Biochemist: The target is a VapC family toxin from a type II toxin-antitoxin system of Arcicella: MLYFDTDVLINYQFNQNQISHNKAIQIYEQAIKSRAFFTSLLTLQEFSYVAHRIGCPESDIEIMVQDFMLAKPVAYTSTDFIRGIQLAKLIGFQNINDCLHTAIAEHNGCTEIYTFNKSDFQKLQRFTKVKISIL

The starting nanobody, numbered sequentially like the target, is: QVQLQESGGGLVQAGGSLRLSCAASGSDRTFYLMTWYRQAPGKQREWVATMGFFLLKEYASSVEGRFTLSRDNAKNTVYLQMNSLKPEDTAVYYCNLKARSKSYWGQGTQVTVSS

Computed backbone of the complex, before any changes:
Amino acid sequence: MLYFDTDVLINYQFNQNQISHNKAIQIYEQAIKSRAFFTSLLTLQEFSYVAHRIGCPESDIEIMVQDFMLAKPVAYTSTDFIRGIQLAKLIGFQNINDCLHTAIAEHNGCTEIYTFNKSDFQKLQRFTKVKISIL
Amino acid sequence: QVQLQESGGGLVQAGGSLRLSCAASGSDRTFYLMTWYRQAPGKQREWVATMGFFLLKEYASSVEGRFTLSRDNAKNTVYLQMNSLKPEDTAVYYCNLKARSKSYWGQGTQVTVSS
Repeated sequence: MLYFDTDVLINYQFNQNQISHNKAIQIYEQAIKSRAFFTSLLTLQEFSYVAHRIGCPESDIEIMVQDFMLAKPVAYTSTDFIRGIQLAKLIGFQNINDCLHTAIAEHNGCTEIYTFNKSDFQKLQRFTKVKISIL
Repeated sequence: QVQLQESGGGLVQAGGSLRLSCAASGSDRTFYLMTWYRQAPGKQREWVATMGFFLLKEYASSVEGRFTLSRDNAKNTVYLQMNSLKPEDTAVYYCNLKARSKSYWGQGTQVTVSS
């Protein structure tokens, strides 16, 4: 399973940068075709907030989240949170959400995380067996 | 206003196939969920399958592996390919479109599977 970080879904839905948008489309559609798309309620929580900040109408945010719910995104557990804290002790608590994304991916047997966020996720690679692919 | 037109129902022998279509017409469609329901005589309506704009799909366990959703964005149409049909699949099939805060229903199309 391929874990999709929030900024990949944002770049897929919103064309804020044409190169990133096209890359997000390519990666997302390939993951859907191979039945490897994976995400979490943390991602959808962040997606909802970012879509709001971009100015997306509230009724559109609601239907987009309902759409992504078709993938049955996982909730994280207390074990995931404890693992996320362990990672944050290593790379910094300013990156706690990226640590939690990584913990969720580990717990659910994901082989890879896709992200556009180089600065935060690059530090995590040496502390996890999950491949972090910076797009 | 969104309007839904279902088609593709009919009579088929068990083991056969049918392809249902649900065509949506309307002035403003950016994001929507398309859902198939079915209702047999004397039974409650049951959920069959849902397809989203983001290409995600979900099937009821009773049809998974036999029914396949697809969509043609140029025609604003969602398809339900029904293979290996069983007499238990006999029902009126309804499509439902959920867009923003509104929900729209088609008139239904009859599917009859004979032994």

Structural biologist: However plausible they seem, all structures and binding effects here are computed, not measured.

Biochemist: The first round substitutes Phe54→Leu and Leu56→Met in the binder's CDR2. Is binding up, down or flat?

Structural biologist: Far down, by prediction. In the starting design, our reference, Phe54 lies against target Tyr12, Gln13, Tyr28, Met64, Asp67 and Phe68, while Leu56 meets target Ile32, Phe68, Leu70 and Ala71. The variant has no reliable placement, perhaps because reshaping both side chains spoils the fit to this largely hydrophobic patch.

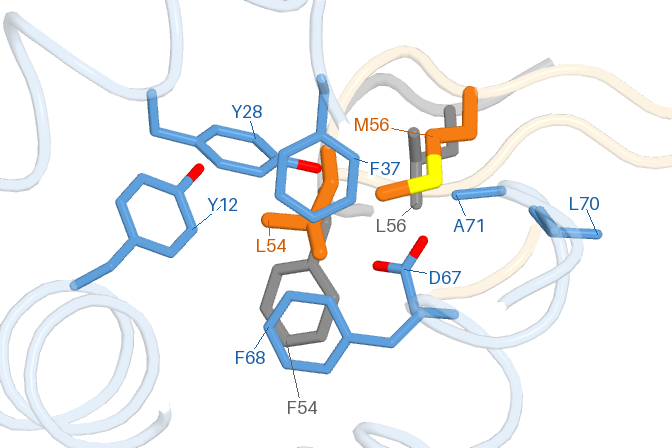
Phe54→Leu and Leu56→Met near target Tyr28 and Phe68, with old side chains gray, new ones orange and target residues blue. Dashes in these pictures mark polar contacts in a single prediction; the discussion ignores those that don't recur across predictions.

Biochemist: Would Phe31→Met with Leu56→Met leave binding unaffected?

Structural biologist: No, predicted binding drops sharply. Phe31, in CDR1, rests on target Gln13, Asp60, Ile63 and Met64. Flexible methionines may fill these sites less snugly, but the pose is too uncertain to tell.

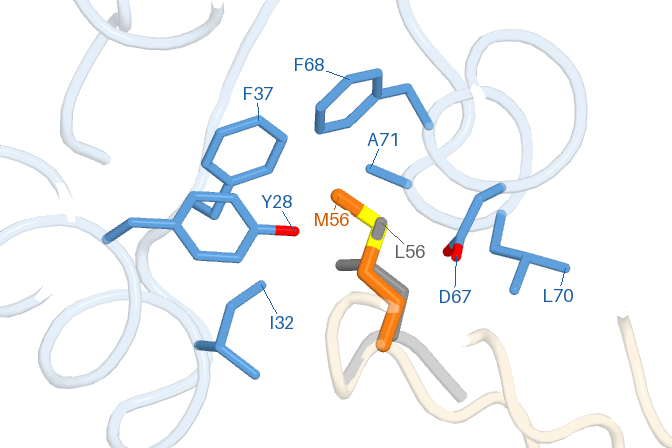
Leu56→Met near target Ile32, Phe68 and Leu70.

Biochemist: Is a variant with Leu33→Phe, Gly52→His and Leu56→Gln worse than the reference?

Structural biologist: Yes, it is predicted to be much worse, with no dependable pose. Leu33 normally contacts target Ile63, Gln66 and Asp67, and Gly52 skims target Asp67 and Leu70. Larger residues could crowd that helix.

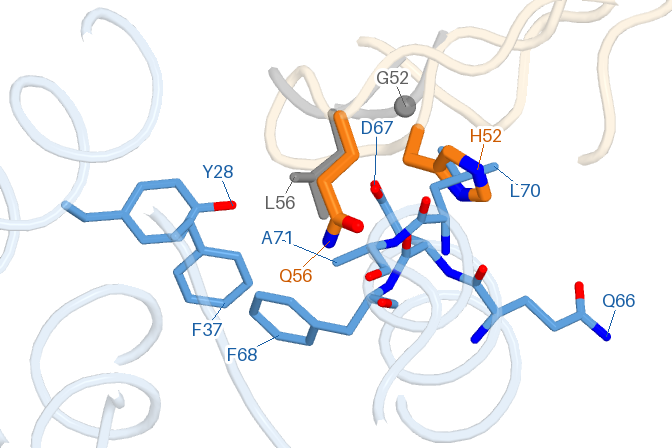
Leu56→Gln and Gly52→His, overlaid on the reference pose near target Asp67 and Leu70.

Biochemist: Do Thr50→Leu and Leu56→Val weaken or strengthen the grip?

Structural biologist: They greatly weaken it in the model, and the docking becomes uncertain. Both original residues touch target Leu70, so lengthening one and shortening the other may upset a shared fit.

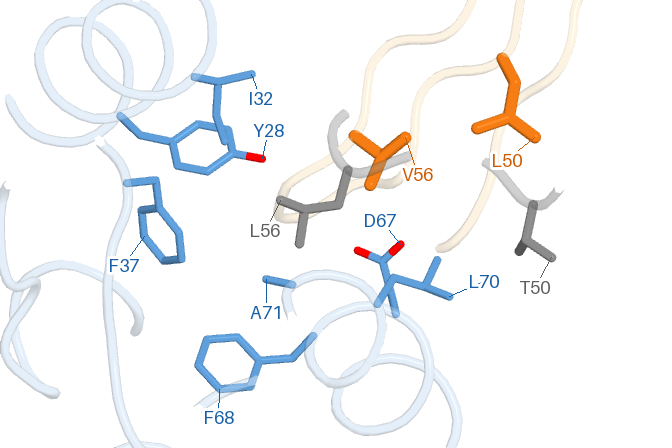
Leu56→Val and Thr50→Leu near target Leu70 and Ala71.

Biochemist: Up, down or flat for Arg29→Pro, Phe54→Ala and Glu58→Ser?

Structural biologist: Up, as predicted, and this becomes the reference. Ala54 gives up most of the ring's packing but keeps its contact with target Tyr28 and its backbone hydrogen bonds to target Tyr28 and Asp67. Ser58 loses glutamate's salt bridge to target Lys72 and only grazes target Leu70. Position 29 makes no lasting contact either way. Binder Phe53 gains target Gln13, while binder Leu33 loses target Ile63. These contacts don't explain the improvement, though proline might stiffen CDR1.

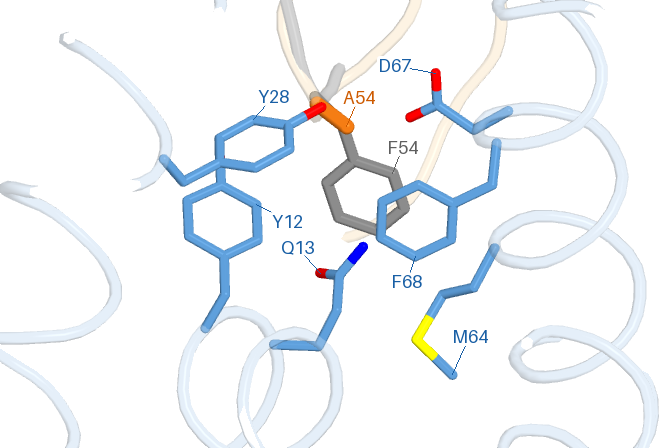
Phe54→Ala near target Tyr12, Tyr28 and Asp67.

Biochemist: Would Ala54→Ile with Ser58→Tyr leave binding unchanged?

Structural biologist: No, computed binding falls steeply, and no clear pose emerges. Isoleucine branches beside the backbone that bonds to target Tyr28 and Asp67, which may be awkward, while tyrosine adds bulk near target Leu70. Either could be responsible.

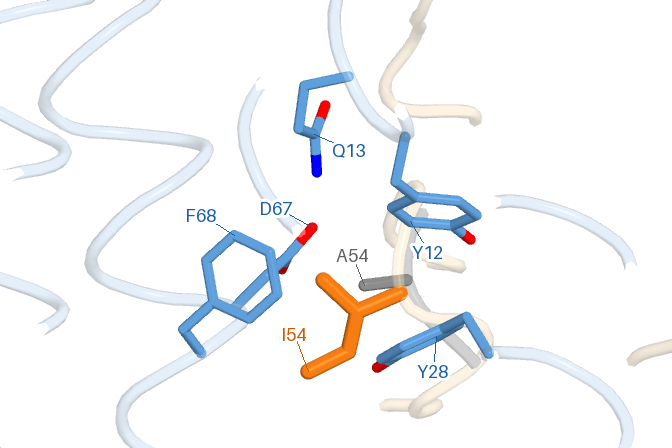
Ala54→Ile near target Tyr28, Asp67 and Phe68.

Biochemist: Do Gly52→Thr, Leu56→Ile and Arg100→His make a worse binder?

Structural biologist: Yes, a far worse one by prediction, with no trustworthy placement. Threonine adds a branch near target Asp67, and isoleucine reshapes a contact that now includes target Phe37. In CDR3, Arg100 pairs with target Asp60, a salt bridge that mostly neutral histidine is unlikely to preserve.

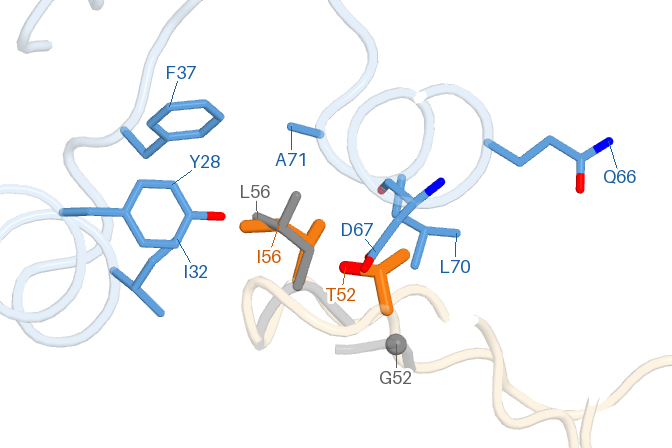
Leu56→Ile and Gly52→Thr, overlaid on the reference pose near target Phe37, Asp67 and Leu70.

Biochemist: Is the grip weaker or stronger with Tyr32→Asn, Thr50→Leu and Gly52→Glu?

Structural biologist: Much weaker, the model suggests, and the pose is unresolved. Tyr32 only brushes target Ile63 and Asp67. Leucine enlarges the contact residue beside target Leu70, and Glu52 would bring negative charge near target Asp67, possibly adding repulsion to crowding.

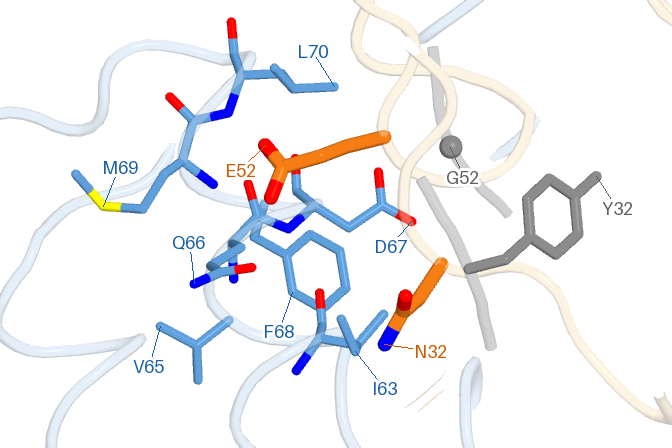
Gly52→Glu and Tyr32→Asn, overlaid on the reference pose near target Ile63 and Asp67.

Biochemist: Does binding go up, go down or stay flat with Leu33→Met, Thr50→Val and Ala54→Val?

Structural biologist: Well down in the prediction, although the complex still forms. Met33 adds target Leu70 to its contacts, Val50 keeps that same partner, and Val54 retains the backbone bonds while reaching target Tyr12, Asp67 and Phe68. However, binder Phe53 loses target Gln13, and binder Lys98 loses a hydrogen bond to target Gln66. Extra hydrophobic contact need not mean a better fit.

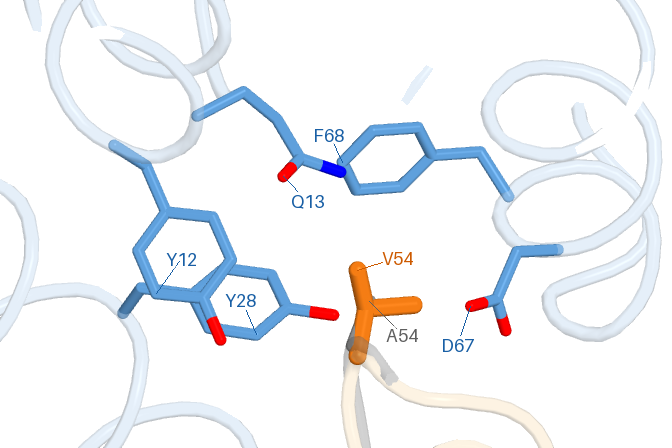
Ala54→Val near target Tyr12, Tyr28 and Phe68.

Biochemist: Is binding unaffected by Phe31→Tyr, Ser101→Gly and Ser103→Glu?

Structural biologist: No, predicted binding rises, and all three carry forward. Tyr31 keeps the packing against target Asp60, Ile63 and Met64 and adds a hydrogen bond to the backbone of target Gln13. That may explain the gain, though it isn't isolated. Gly101 gives up serine's hydrogen bond to target Glu62, and position 103 stays without a steady partner. Binder Arg100 also loses its salt bridge, and binder Lys98 its contact with target Ile63.

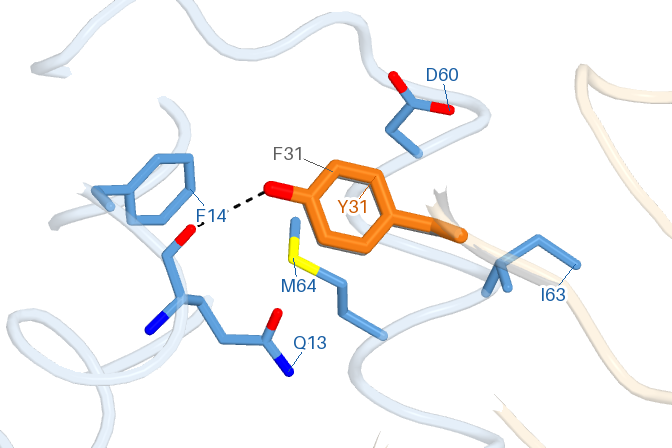
Phe31→Tyr near target Gln13, Asp60, Ile63 and Met64.

Biochemist: Is the variant with Leu33→Asn, Gly52→Trp and Arg100→Tyr worse than this reference?

Structural biologist: Yes, it is expected to be much worse, and cannot be placed reliably. Arg100 now only skirts target Ser59 and Asp60, so I suspect the others more: asparagine removes leucine's nonpolar surface against target Gln66 and Asp67, and tryptophan needs far more room than glycine.

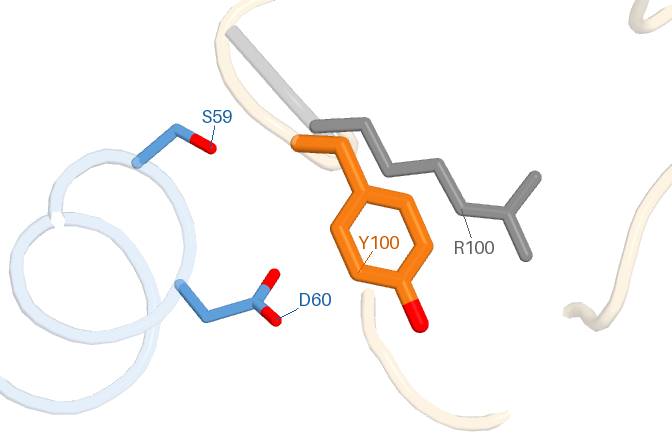
Arg100→Tyr, overlaid on the reference pose near target Ser59 and Asp60.

Biochemist: Do Tyr31→Arg and Leu56→Asn loosen or tighten the grip?

Structural biologist: Neither: the predicted grip is essentially unchanged, so the reference stays. Arg31 keeps the bond to target Gln13's backbone and the packing with target Asp60 and Met64, but loses target Ile63. Asn56 trades most of leucine's hydrophobic contacts for hydrogen bonds to target Tyr28 and Asp67, which may compensate. Binder Ala54 gains target Tyr12, and binder Phe53 loses target Gln13.

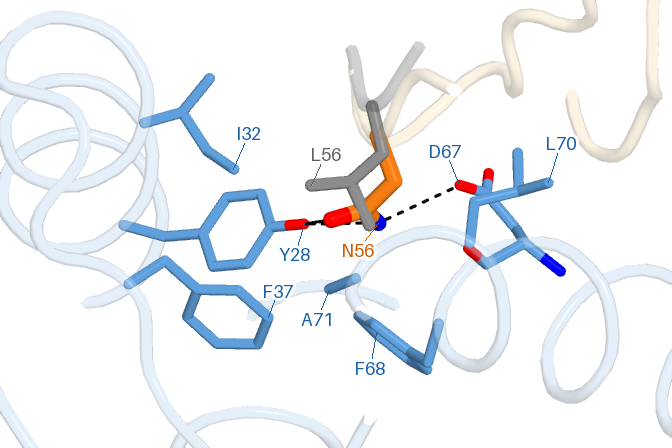
Leu56→Asn near target Tyr28, Asp67 and Leu70.

Biochemist: Up, down or flat for Tyr31→Ile, Thr50→Asp and Gly52→His?

Structural biologist: Sharply down in the model, with no credible pose. Isoleucine's side chain cannot hydrogen-bond to target Gln13, aspartate puts a charge beside hydrophobic target Leu70, and histidine may crowd target Asp67.

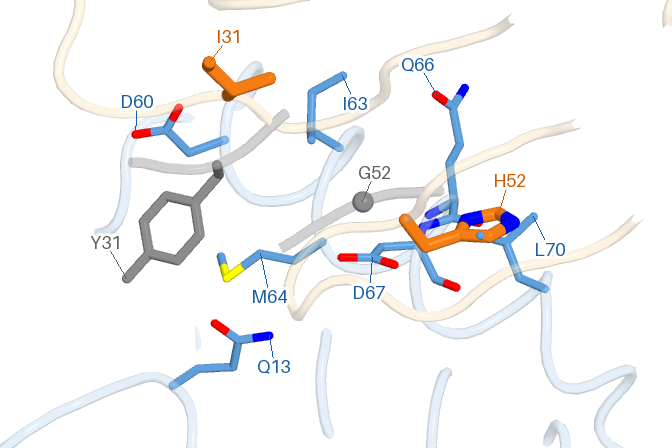
Tyr31→Ile and Gly52→His, overlaid on the reference pose near target Gln13, Ile63 and Asp67.

Biochemist: Would Tyr32→Trp with Phe53→Ser leave binding as it is?

Structural biologist: No, computed binding improves, giving a new reference. Trp32, like tyrosine, only brushes target Ile63 and Asp67. Ser53 sheds the ring's contacts with target Tyr12 and Gln13 but keeps the backbone hydrogen bond to target Asp67. The contacts don't account for the gain, though they suggest that the backbone matters more here than the ring.

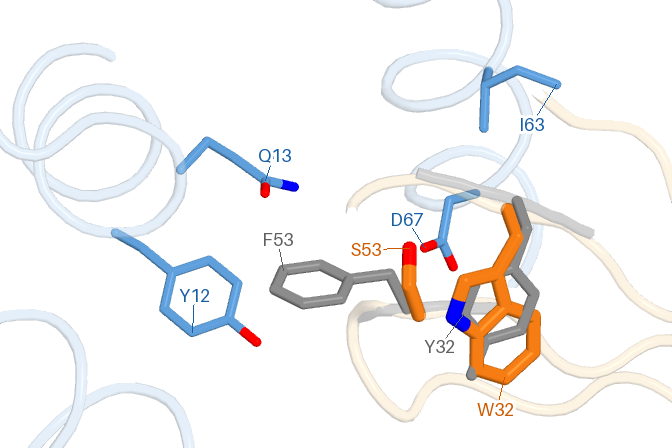
Phe53→Ser and Tyr32→Trp near target Tyr12, Gln13, Ile63 and Asp67.

Biochemist: Are Gly52→Trp, Leu55→Phe and Arg100→Phe worse for binding?

Structural biologist: Yes, far worse by prediction, and the placement is uncertain. Leu55 leans on target Glu29, while Arg100 is peripheral. Of the three new aromatic residues, Trp52 seems likeliest to clash, given how near glycine lies to target Asp67 and Leu70.

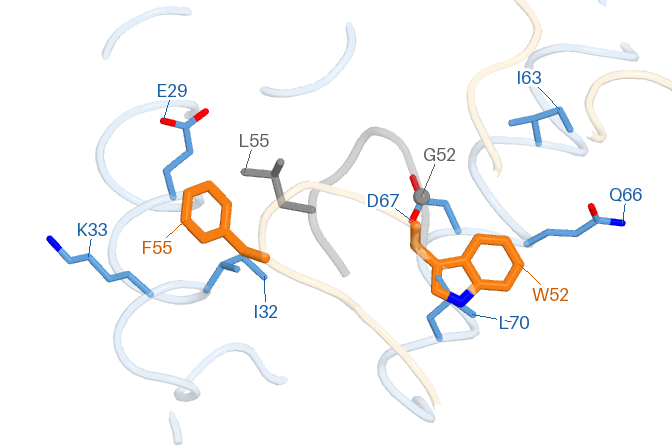
Gly52→Trp and Leu55→Phe, overlaid on the reference pose near target Glu29, Asp67 and Leu70.

Biochemist: Do Thr50→Trp and Gly101→Glu weaken or strengthen the hold?

Structural biologist: They weaken the modelled hold considerably, leaving no convincing pose. Tryptophan may not fit where threonine meets target Leu70. Gly101 just reaches target Ser59, so glutamate there could be repelled by nearby target Asp60 and Glu62.

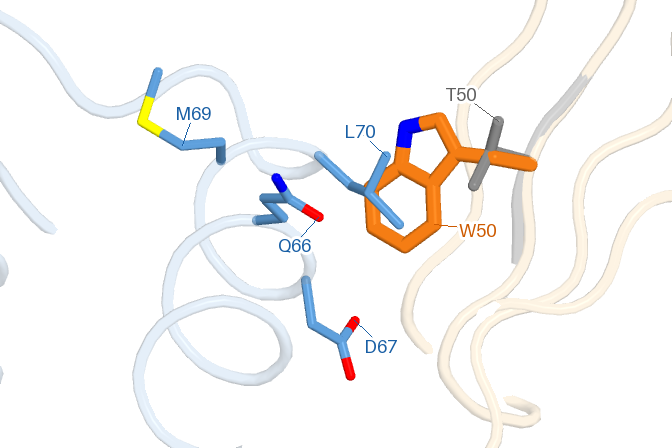
Thr50→Trp, overlaid on the reference pose near target Gln66 and Leu70.

Biochemist: With Thr50→Phe and Leu55→Ala, is binding up, down or flat?

Structural biologist: Far down, as computed, again without a dependable pose. Phenylalanine puts another ring beside target Leu70, and alanine is probably too short to maintain leucine's contact with target Glu29. Their effects can't be separated.

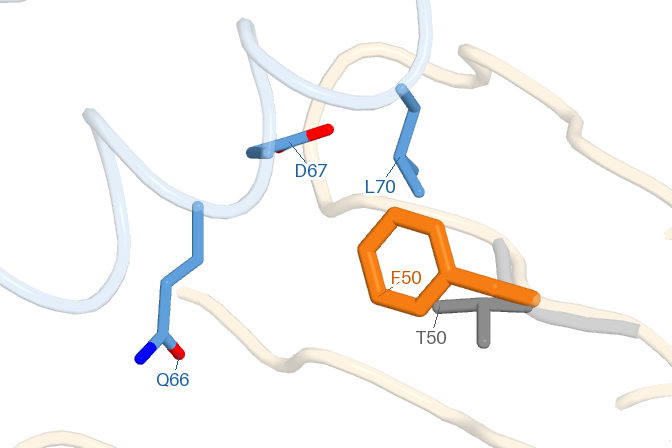
Thr50→Phe, overlaid on the reference pose near target Asp67 and Leu70.

Biochemist: Would Tyr31→Phe, Thr50→Gln and Gly52→Ser leave binding unaffected?

Structural biologist: No, predicted binding drops heavily and the docking is unclear. Phenylalanine lacks the hydroxyl for bonding to target Gln13, but earlier references dock with it. That points toward the substitutions near target Asp67 and Leu70, where even serine may be too large a replacement for glycine.

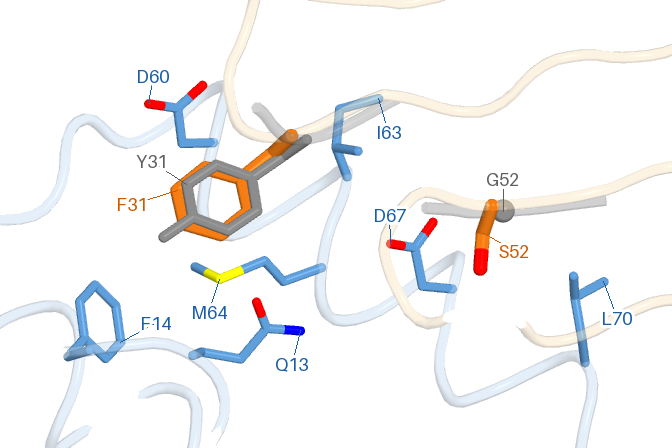
Tyr31→Phe and Gly52→Ser near target Gln13, Asp67 and Leu70.

Biochemist: Which design comes out best overall?

Structural biologist: The one carrying Arg29→Pro, Phe31→Tyr, Tyr32→Trp, Phe53→Ser, Phe54→Ala, Glu58→Ser, Ser101→Gly and Ser103→Glu. It has a confidently modelled interface and is predicted to bind far better than the start: QVQLQESGGGLVQAGGSLRLSCAASGSDPTYWLMTWYRQAPGKQREWVATMGSALLKSYASSVEGRFTLSRDNAKNTVYLQMNSLKPEDTAVYYCNLKARGKEYWGQGTQVTVSS

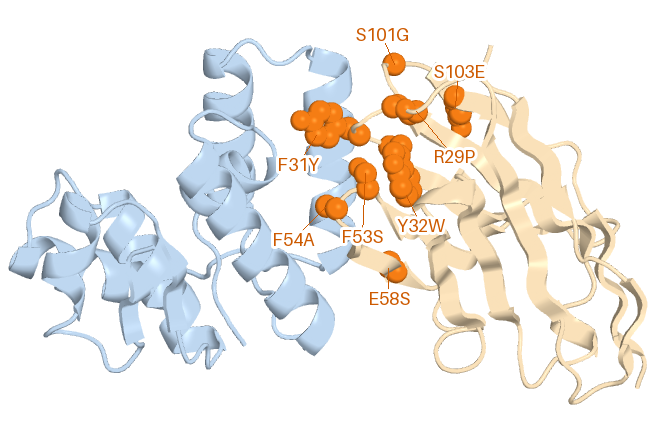
The final complex, with the target pale blue, the binder pale orange and side chains that differ from the start as orange spheres.

Biochemist: What does this target want from a binder?

Structural biologist: The predictions favor a CDR2 whose backbone hydrogen-bonds to target Tyr28 and Asp67, with small Ser53 and Ala54 sufficient. Binder Leu56 covers the hydrophobic patch of target Ile32, Phe37, Phe68, Leu70 and Ala71, although hydrogen-bonding asparagine is tolerated alongside Arg31. Binder Leu55 rests on target Glu29, and binder Thr50 and Ser58 on target Leu70.

In CDR1, they favor Leu33 against target Ile63, Gln66 and Asp67, and a residue at 31, such as tyrosine, that both lies along that helix and bonds to the backbone of target Gln13. The starting salt bridges appear dispensable.

They disfavor replacing binder Gly52 or Thr50, or putting leucine, isoleucine or valine at 54. Every such variant is predicted to bind much worse, though each carries other substitutions, so the blame on any one position remains an inference.